Nanobody variants against the bacterial nucleoid-associated protein ENG98_00185

Target, ENG98_00185: MPKDMRQLMQQAQQMQTELQQAQAELADKTYEGTAGGGVVKATVKGSGQLVAVSFDPSVLDPEDPEMAGDLVVAAVNQAMATAADEASSAMGGLAGGMDLGGLLG

Starting nanobody: QLQLVESGGGLVQPGGSLRLSCEASGFTVSSDNMSWYRQAPGKQRELVAFILVDGRFNYADSVKGRFTISRDNAKNTVYLQMNSLRPEDTAIYYCAKNIGGRLRVDLYWGKGTPVTVSS

The predicted pose of the binder on its target:
């Protein structure tokens, strides 16, 4: 294999390793979501693991138990969306920082 | 762009009433869950009331039966009607909404409107 093609393959492998390391680091980060104007808060890891849910007591109404459940779903989904947005931004920034256009141009 | 402006606070005697307003810009109050919080000097900010997009609502036990949360979609405004006010209701009152989709996912707060209940 030509020497310059070998260097390009090494650069591609380094980029893949850096992206995998960034993804692993993001998997351990925590993200928070809220719902109901702040009455429910959820904390998730970038890996998708739900780690905590907290409630304001006013949302825990025995006459309407579905309210708390609905708001938990909303808070968790918001936290997951934040985690996904941050992962996409981090991966896009890392790939752009490695400058695949510079390798080709 | 997103803005919450509280008004209607003031000095009132015990047993009196005030109506707080929270006028929103940059979003529609009917499309978001909205809440009122208050913070007395030296105390943590606490929830007073919330109203959900689907119309469900509730109150902190300390104000239940005396305060009413409502919204006027035409004016893009949330209200807190406060009746039978007590000295312990003295606080700065804040309107709040969720901020979604980013690391700054806590509540967005208005500037607050001060309420003093004193003889």
């Amino acid at each position: 294999m030509p020497k310059d093609m070998r260097q390009l393959m090494q650069q591609a492998q380094q980029m893949q390793t850096e992206l995998q390391q960034a993804q692993a680091e993001l998997a351990d980060k925590t993200y928070e979501g809220t719902a109901g104007g702040g009455v429910v808060k959820a904390t998730v890891k970038g890996s998708g693991q739900l780690v905590a849910v907290s409630f304001d007591p006013s949302v825990l109404d025995p006459e309407d138990p579905e309210m708390a459940g609905d708001l938990v779903v909303a808070a968790v989904n918001q936290a997951m969306a934040t985690a996904a947005d941050e992962a996409s931004s981090a991966m896009g920034g890392l790939a752009g920082g490695m400058d695949l256009g510079g390798l080709l141009g | 762009q997103l803005q919450l402006v509280e008004s209607g606070g003031g000095l009132v005697q015990p047993g009196g009433s005030l109506r707080l307003s929270c006028e929103a810009s940059g979003f529609t109050v009917s499309s978001d869950n909205m809440s009122w919080y208050r913070q007395a000097p030296g105390k943590q900010r606490e929830l007073v009331a919330f109203i959900l997009v689907d119309g469900r609502f509730n109150y902190a036990d300390s104000v239940k039966g005396r305060f009413t949360i409502s919204r006027d979609n035409a004016k893009n405004t949330v209200y807190l009607q406060m009746n039978s006010l007590r000295p312990e209701d003295t606080a700065i009152y804040y309107c709040a909404k969720n901020i979604g989709g980013r690391l700054r996912v806590d509540l967005y707060w208005g500037k607050g409107t001060p309420v003093t209940v004193s003889s």

The site considered here centres on the target's Thr34, Ala35, Gly36, Gly37, Gly38 and Val39, where a glycine loop joins two strands. Around it lie acidic residues such as Asp64 and Asp70, the nonpolar Met67 and Leu71, and a helical stretch bearing Gln78, Thr82 and Asp85.

All structures and binding effects are computed predictions, with no experimental measurement behind them. Residues are numbered sequentially along each chain, without an antibody scheme. Every swap is made in the binder, on the best design so far, called the incumbent. The starting nanobody cannot be placed reliably on the target.

The first mutant, Arg102→Tyr in CDR3, is predicted to be damaging. It trades a flexible cation for an aromatic ring, but neither version has a dependable pose, so contacts cannot explain the decline.

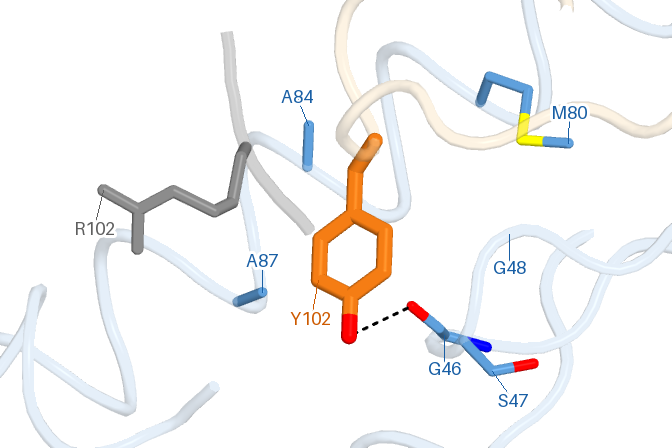
Arg102→Tyr, with the old binder laid onto the new pose, showing the old side chain in gray, the new one in orange and target residues including Ser47, Met80 and Ala84 in blue. Throughout, dashed lines are the polar contacts of just the one model drawn; the text counts only contacts that most of the models share.

Pairing Ser35→Tyr in CDR1 with Asn98→Asp in CDR3 is expected to hurt. One swap adds bulk and the other a negative charge. The binder's placement stays uncertain, and their effects cannot be separated.

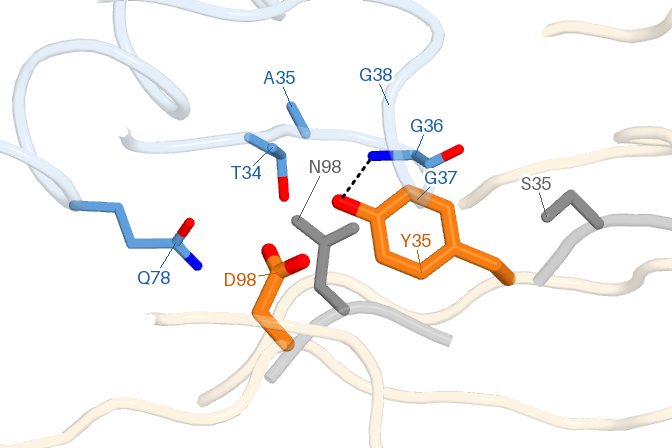
Ser35→Tyr and Asn98→Asp with target Thr34 through Gly38 and Gln78.

With Phe50→Asn in CDR2 and Val105→Arg in CDR3, predicted affinity is lower. Both replace a nonpolar side chain with a polar one, but there is no trustworthy interface from which to assign blame.

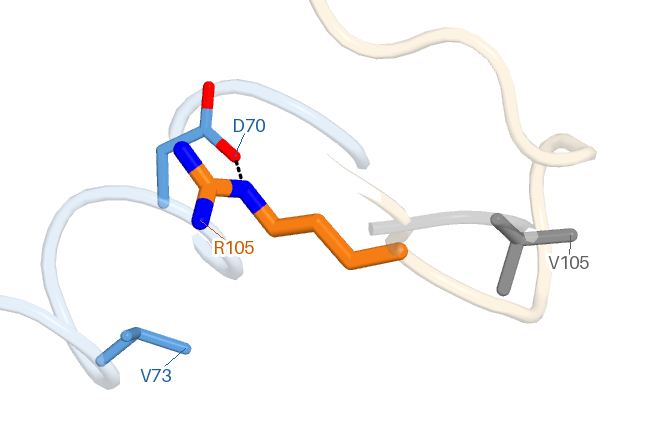
Val105→Arg with target Asp70 and Val73, the old binder laid onto the new pose.

Phe50→Ile is predicted to destabilize the complex. The position stays hydrophobic while losing its ring, which suggests that size or shape matters, although the binding geometry remains unresolved.

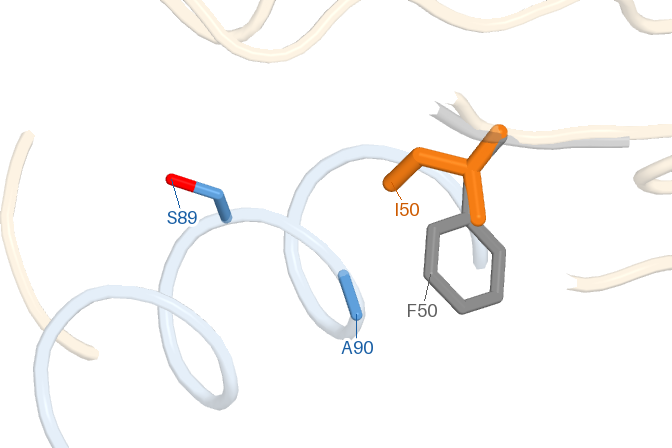
Phe50→Ile with target Ser89 and Ala90, the old binder laid onto the new pose.

The mutant combining Arg56→Trp in CDR2 and Ile99→Tyr in CDR3 is predicted to be damaging. The added aromatic surface produces no settled pose to interpret, and the starting design remains the incumbent.

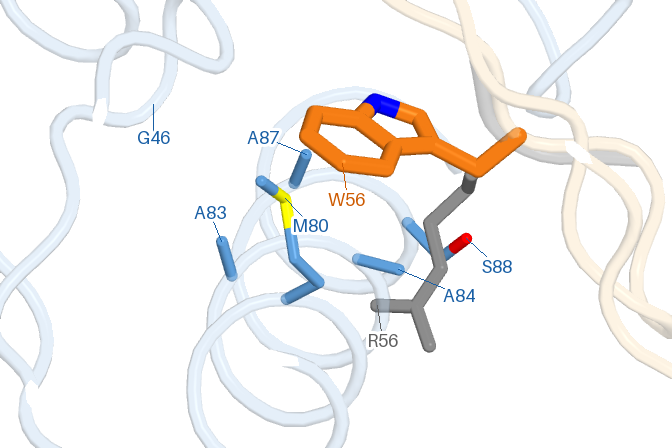
Arg56→Trp with target Met80, Ala83, Ala84 and Ala87, the old binder laid onto the new pose.

Ile99→Leu with Val105→Asn, both in CDR3, is predicted to be advantageous. The binder now takes a credible position, with the backbone of its Leu99 hydrogen bonding to target Gln78, while its Asn105 makes no consistent contact. Both swaps remove a side chain that branches next to the backbone, which may let the loop adopt a more suitable shape. Neither can be credited alone, and both are carried forward.

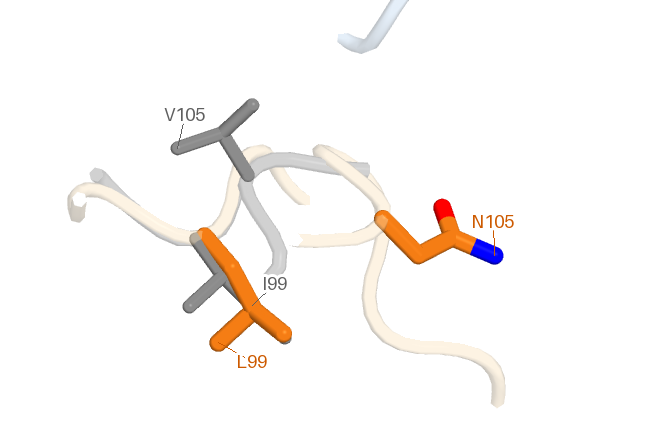
Ile99→Leu and Val105→Asn, the old binder laid onto the new pose, with no target residue near enough to draw.

For Asn33→Asp in CDR1, predicted affinity is much higher. Asn33 rests against target Gly36, and Asp33 keeps that contact while adding a hydrogen bond to the glycine's backbone. Glycine has no side chain to shield its main chain, and a carboxylate is a strong acceptor for backbone NH groups. That pairing plausibly explains so large a gain from a residue of nearly the same size. This mutant becomes the incumbent.

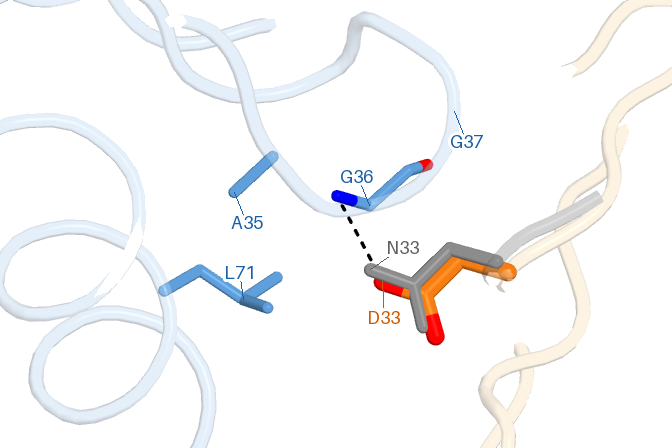
Asn33→Asp with target Ala35, Gly36, Gly37 and Leu71.

Arg56→Leu in CDR2 is expected to hurt badly. In the incumbent, Arg56 forms salt bridges with target Asp64 and Asp70 and lies against Met67. With leucine, the binder no longer docks convincingly. Leucine could suit the methionine but offers nothing to the aspartates, so the lost charge pairing is the likely cause. Arg56 stays.

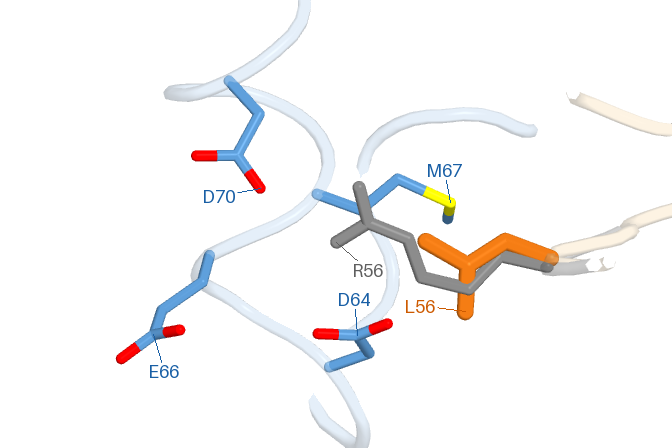
Arg56→Leu laid onto the earlier design's pose, with target Asp64, Glu66, Met67 and Asp70.

On its own, Asn98→Asp in CDR3 is predicted to stabilize the complex. Asn98 sits against target Thr34, hydrogen bonding to it and to the backbone at Thr34 and Gly37. Asp98 still bonds to Thr34, fits against Ala35 and Gly37 as well, and has backbone hydrogen bonds running along Ala35, Gly36, Gly37 and Gly38. The target loop appears to cradle the carboxylate, as glycine-rich loops often do with anions. The bond from binder Leu99 to target Gln78, absent in the incumbent, also returns.

The swap is kept. Its earlier poor showing alongside Ser35→Tyr may reflect the bulky tyrosine, or a background that lacked the swaps since adopted.

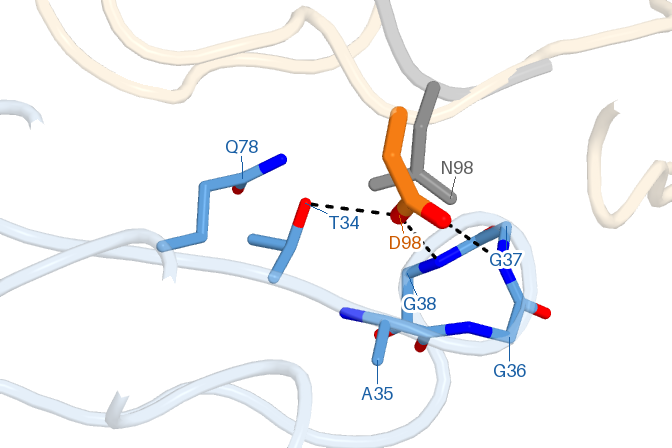
Asn98→Asp with target Thr34 through Gly38 and Gln78.

Phe50→Leu in CDR2 is predicted to be severely damaging. The phenyl ring spans target Val39, Ser58, Val59 and Met67, whereas leucine reaches only Val39. Binder Arg56 also loses its salt bridge to target Asp64, and binder Leu99 its bond to Gln78. The smaller side chain seems to underfill this patch and loosen the interface beyond it.

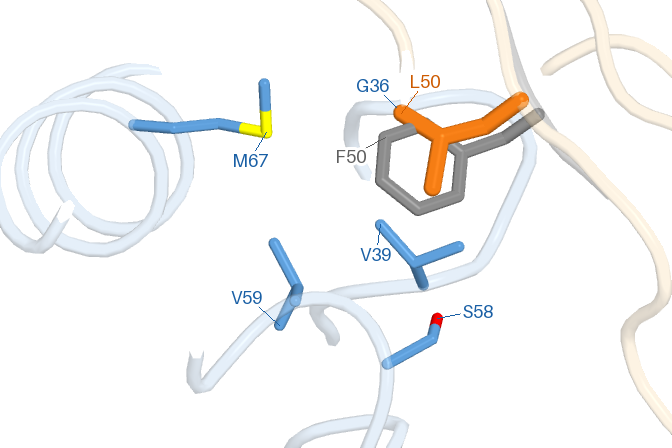
Phe50→Leu with target Gly36, Val39, Ser58, Val59 and Met67.

With Phe50→Asn, predicted affinity is far lower. The ring's contacts give way to a complex with no reliable arrangement, presumably because a short polar amide is a poor partner for valine and methionine. Since isoleucine and leucine also fare worse than phenylalanine, the position appears to need breadth as well as hydrophobicity. Phe50 is retained.

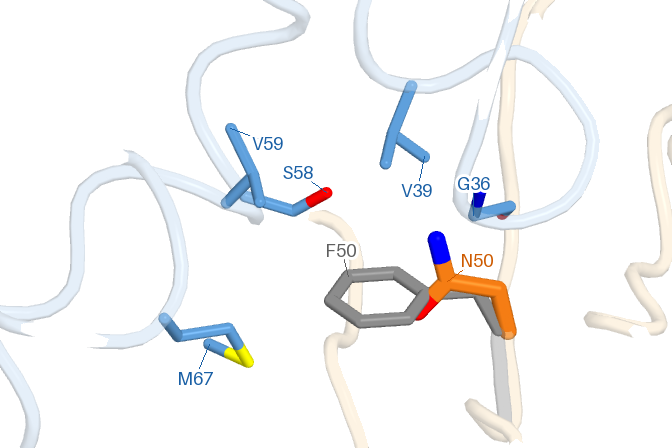
Phe50→Asn laid onto the earlier design's pose, with target Val39, Ser58, Val59 and Met67.

Leu103→Arg in CDR3 is predicted to be tolerated, with little net change. Leucine only grazes target Thr82, and arginine brushes Glu86 without forming a salt bridge, as might be expected at the rim of an interface. The bond from binder Leu99 to target Gln78 disappears at no evident cost. The incumbent stands.

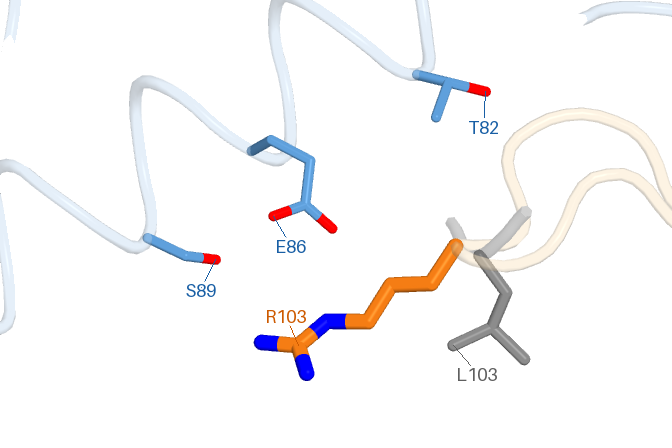
Leu103→Arg with target Thr82, Glu86 and Ser89.

Asp98→Gly is predicted to destabilize the complex greatly. The hydrogen bonds to target Thr34 and the backbone from Ala35 to Gly38 vanish, leaving a faint contact with Gly37. Glycine, asparagine and aspartate thus rank in rising order at this position, consistent with the target loop favoring an acceptor, especially a charged one. Asp98 stays.

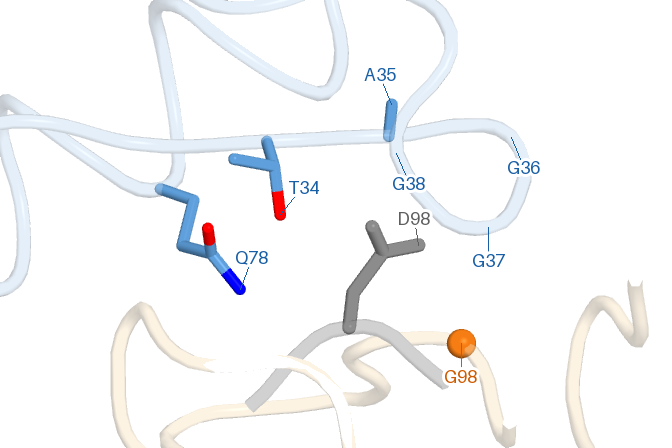
Asp98→Gly with target Thr34 through Gly38 and Gln78.

Gly100→Pro in CDR3 leaves predicted affinity about the same. Proline settles against target Gln78, which glycine hardly reaches, and binder Asn105 gains a backbone hydrogen bond to target Glu32 and contact with Thr34. Binder Leu99, however, loses its bond to Gln78. The changes may offset one another, and the swap is not adopted.

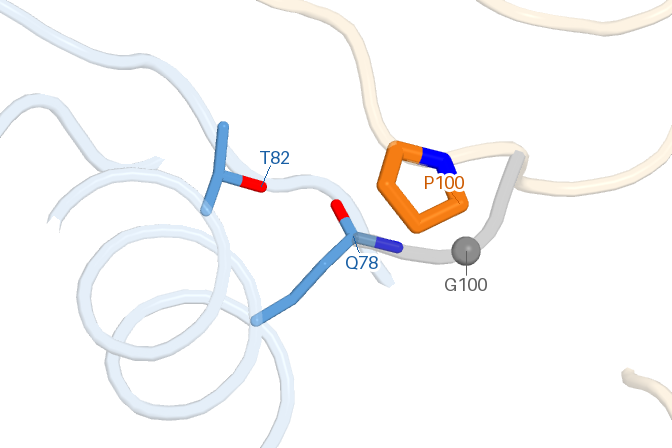
Gly100→Pro with target Gln78 and Thr82.

Gly101→Ser in CDR3 is expected neither to help nor to hurt. The glycine's backbone hydrogen bond to target Thr82 is replaced by glancing contacts with Gln78, Ala81, Thr82 and Asp85. This part of the binder seems to have some freedom in how it meets the helix. The incumbent is unchanged.

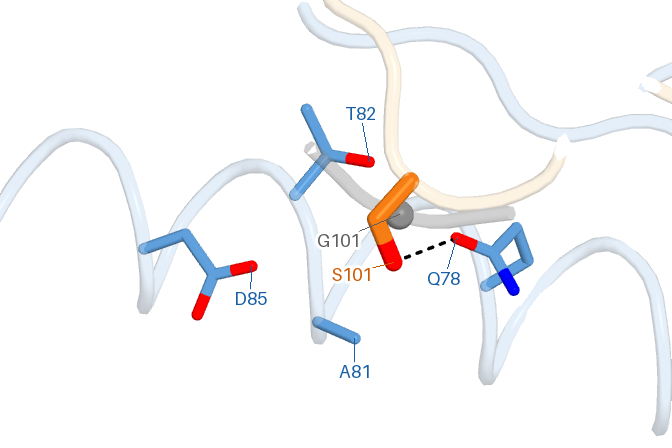
Gly101→Ser with target Gln78, Ala81, Thr82 and Asp85.

Asn58→Asp in CDR2 is predicted to be damaging. Binder Asn58 lies against target Ser58 and hydrogen bonds to its backbone. Aspartate gives up those contacts and puts a negative charge near target Asp61, while the bond from binder Leu99 to target Gln78 is also lost. Repulsion and the missing amide donor are the likely reasons that a swap suited to the glycine loop does poorly here.

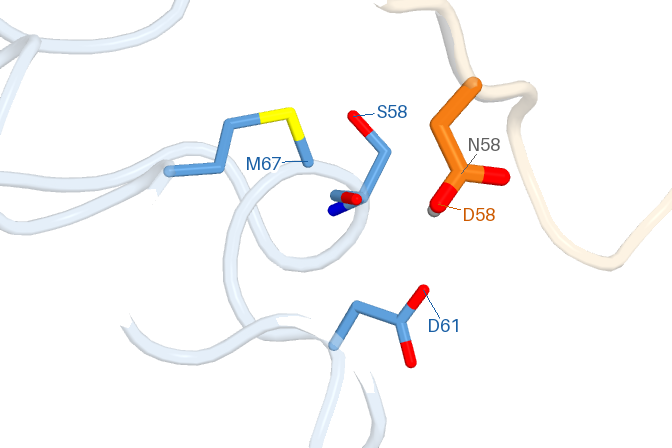
Asn58→Asp with target Ser58, Asp61 and Met67.

The best design overall carries Asn33→Asp, Asn98→Asp, Ile99→Leu and Val105→Asn. Its predicted affinity is far higher than that of the start, though the modelled interface is only moderately certain.

Final nanobody: QLQLVESGGGLVQPGGSLRLSCEASGFTVSSDDMSWYRQAPGKQRELVAFILVDGRFNYADSVKGRFTISRDNAKNTVYLQMNSLRPEDTAIYYCAKDLGGRLRNDLYWGKGTPVTVSS

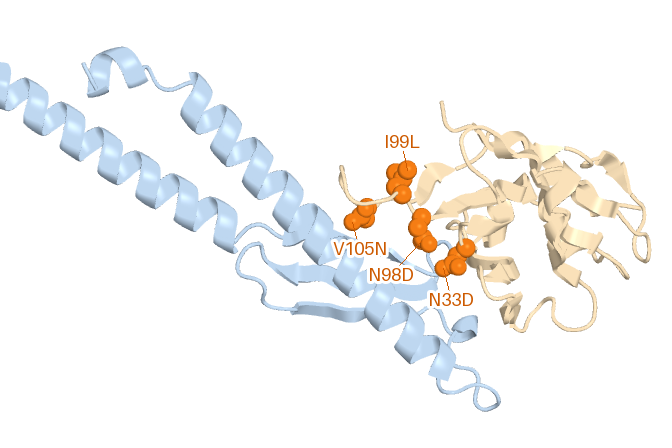
The whole final complex, with the target in pale blue, the binder in pale orange and the side chains that differ from the start as orange spheres.

The predictions favor a binder that grips the exposed backbone of the target's glycine loop, with aspartates at binder positions 33 and 98. Binder Ser35 and Tyr37 add hydrogen bonds to the same loop, although neither is tested alone. In CDR2, the predictions favor a broad aromatic ring at 50 over target Val39, Val59 and Met67, a long cation at 56 for Asp64 and Asp70, and a neutral amide at 58. Binder Leu99 and Asn105 are supported only as a pair, while positions 100, 101 and 103 each accept the one alternative tried without clear gain.

The changes predicted to be worth avoiding are a smaller or polar residue at 50, loss of the positive charge at 56, removal of the side chain at 98, and an acid at 58. On this target, negative charge is expected to help where it meets the backbone of the glycine loop and to hurt beside Asp61.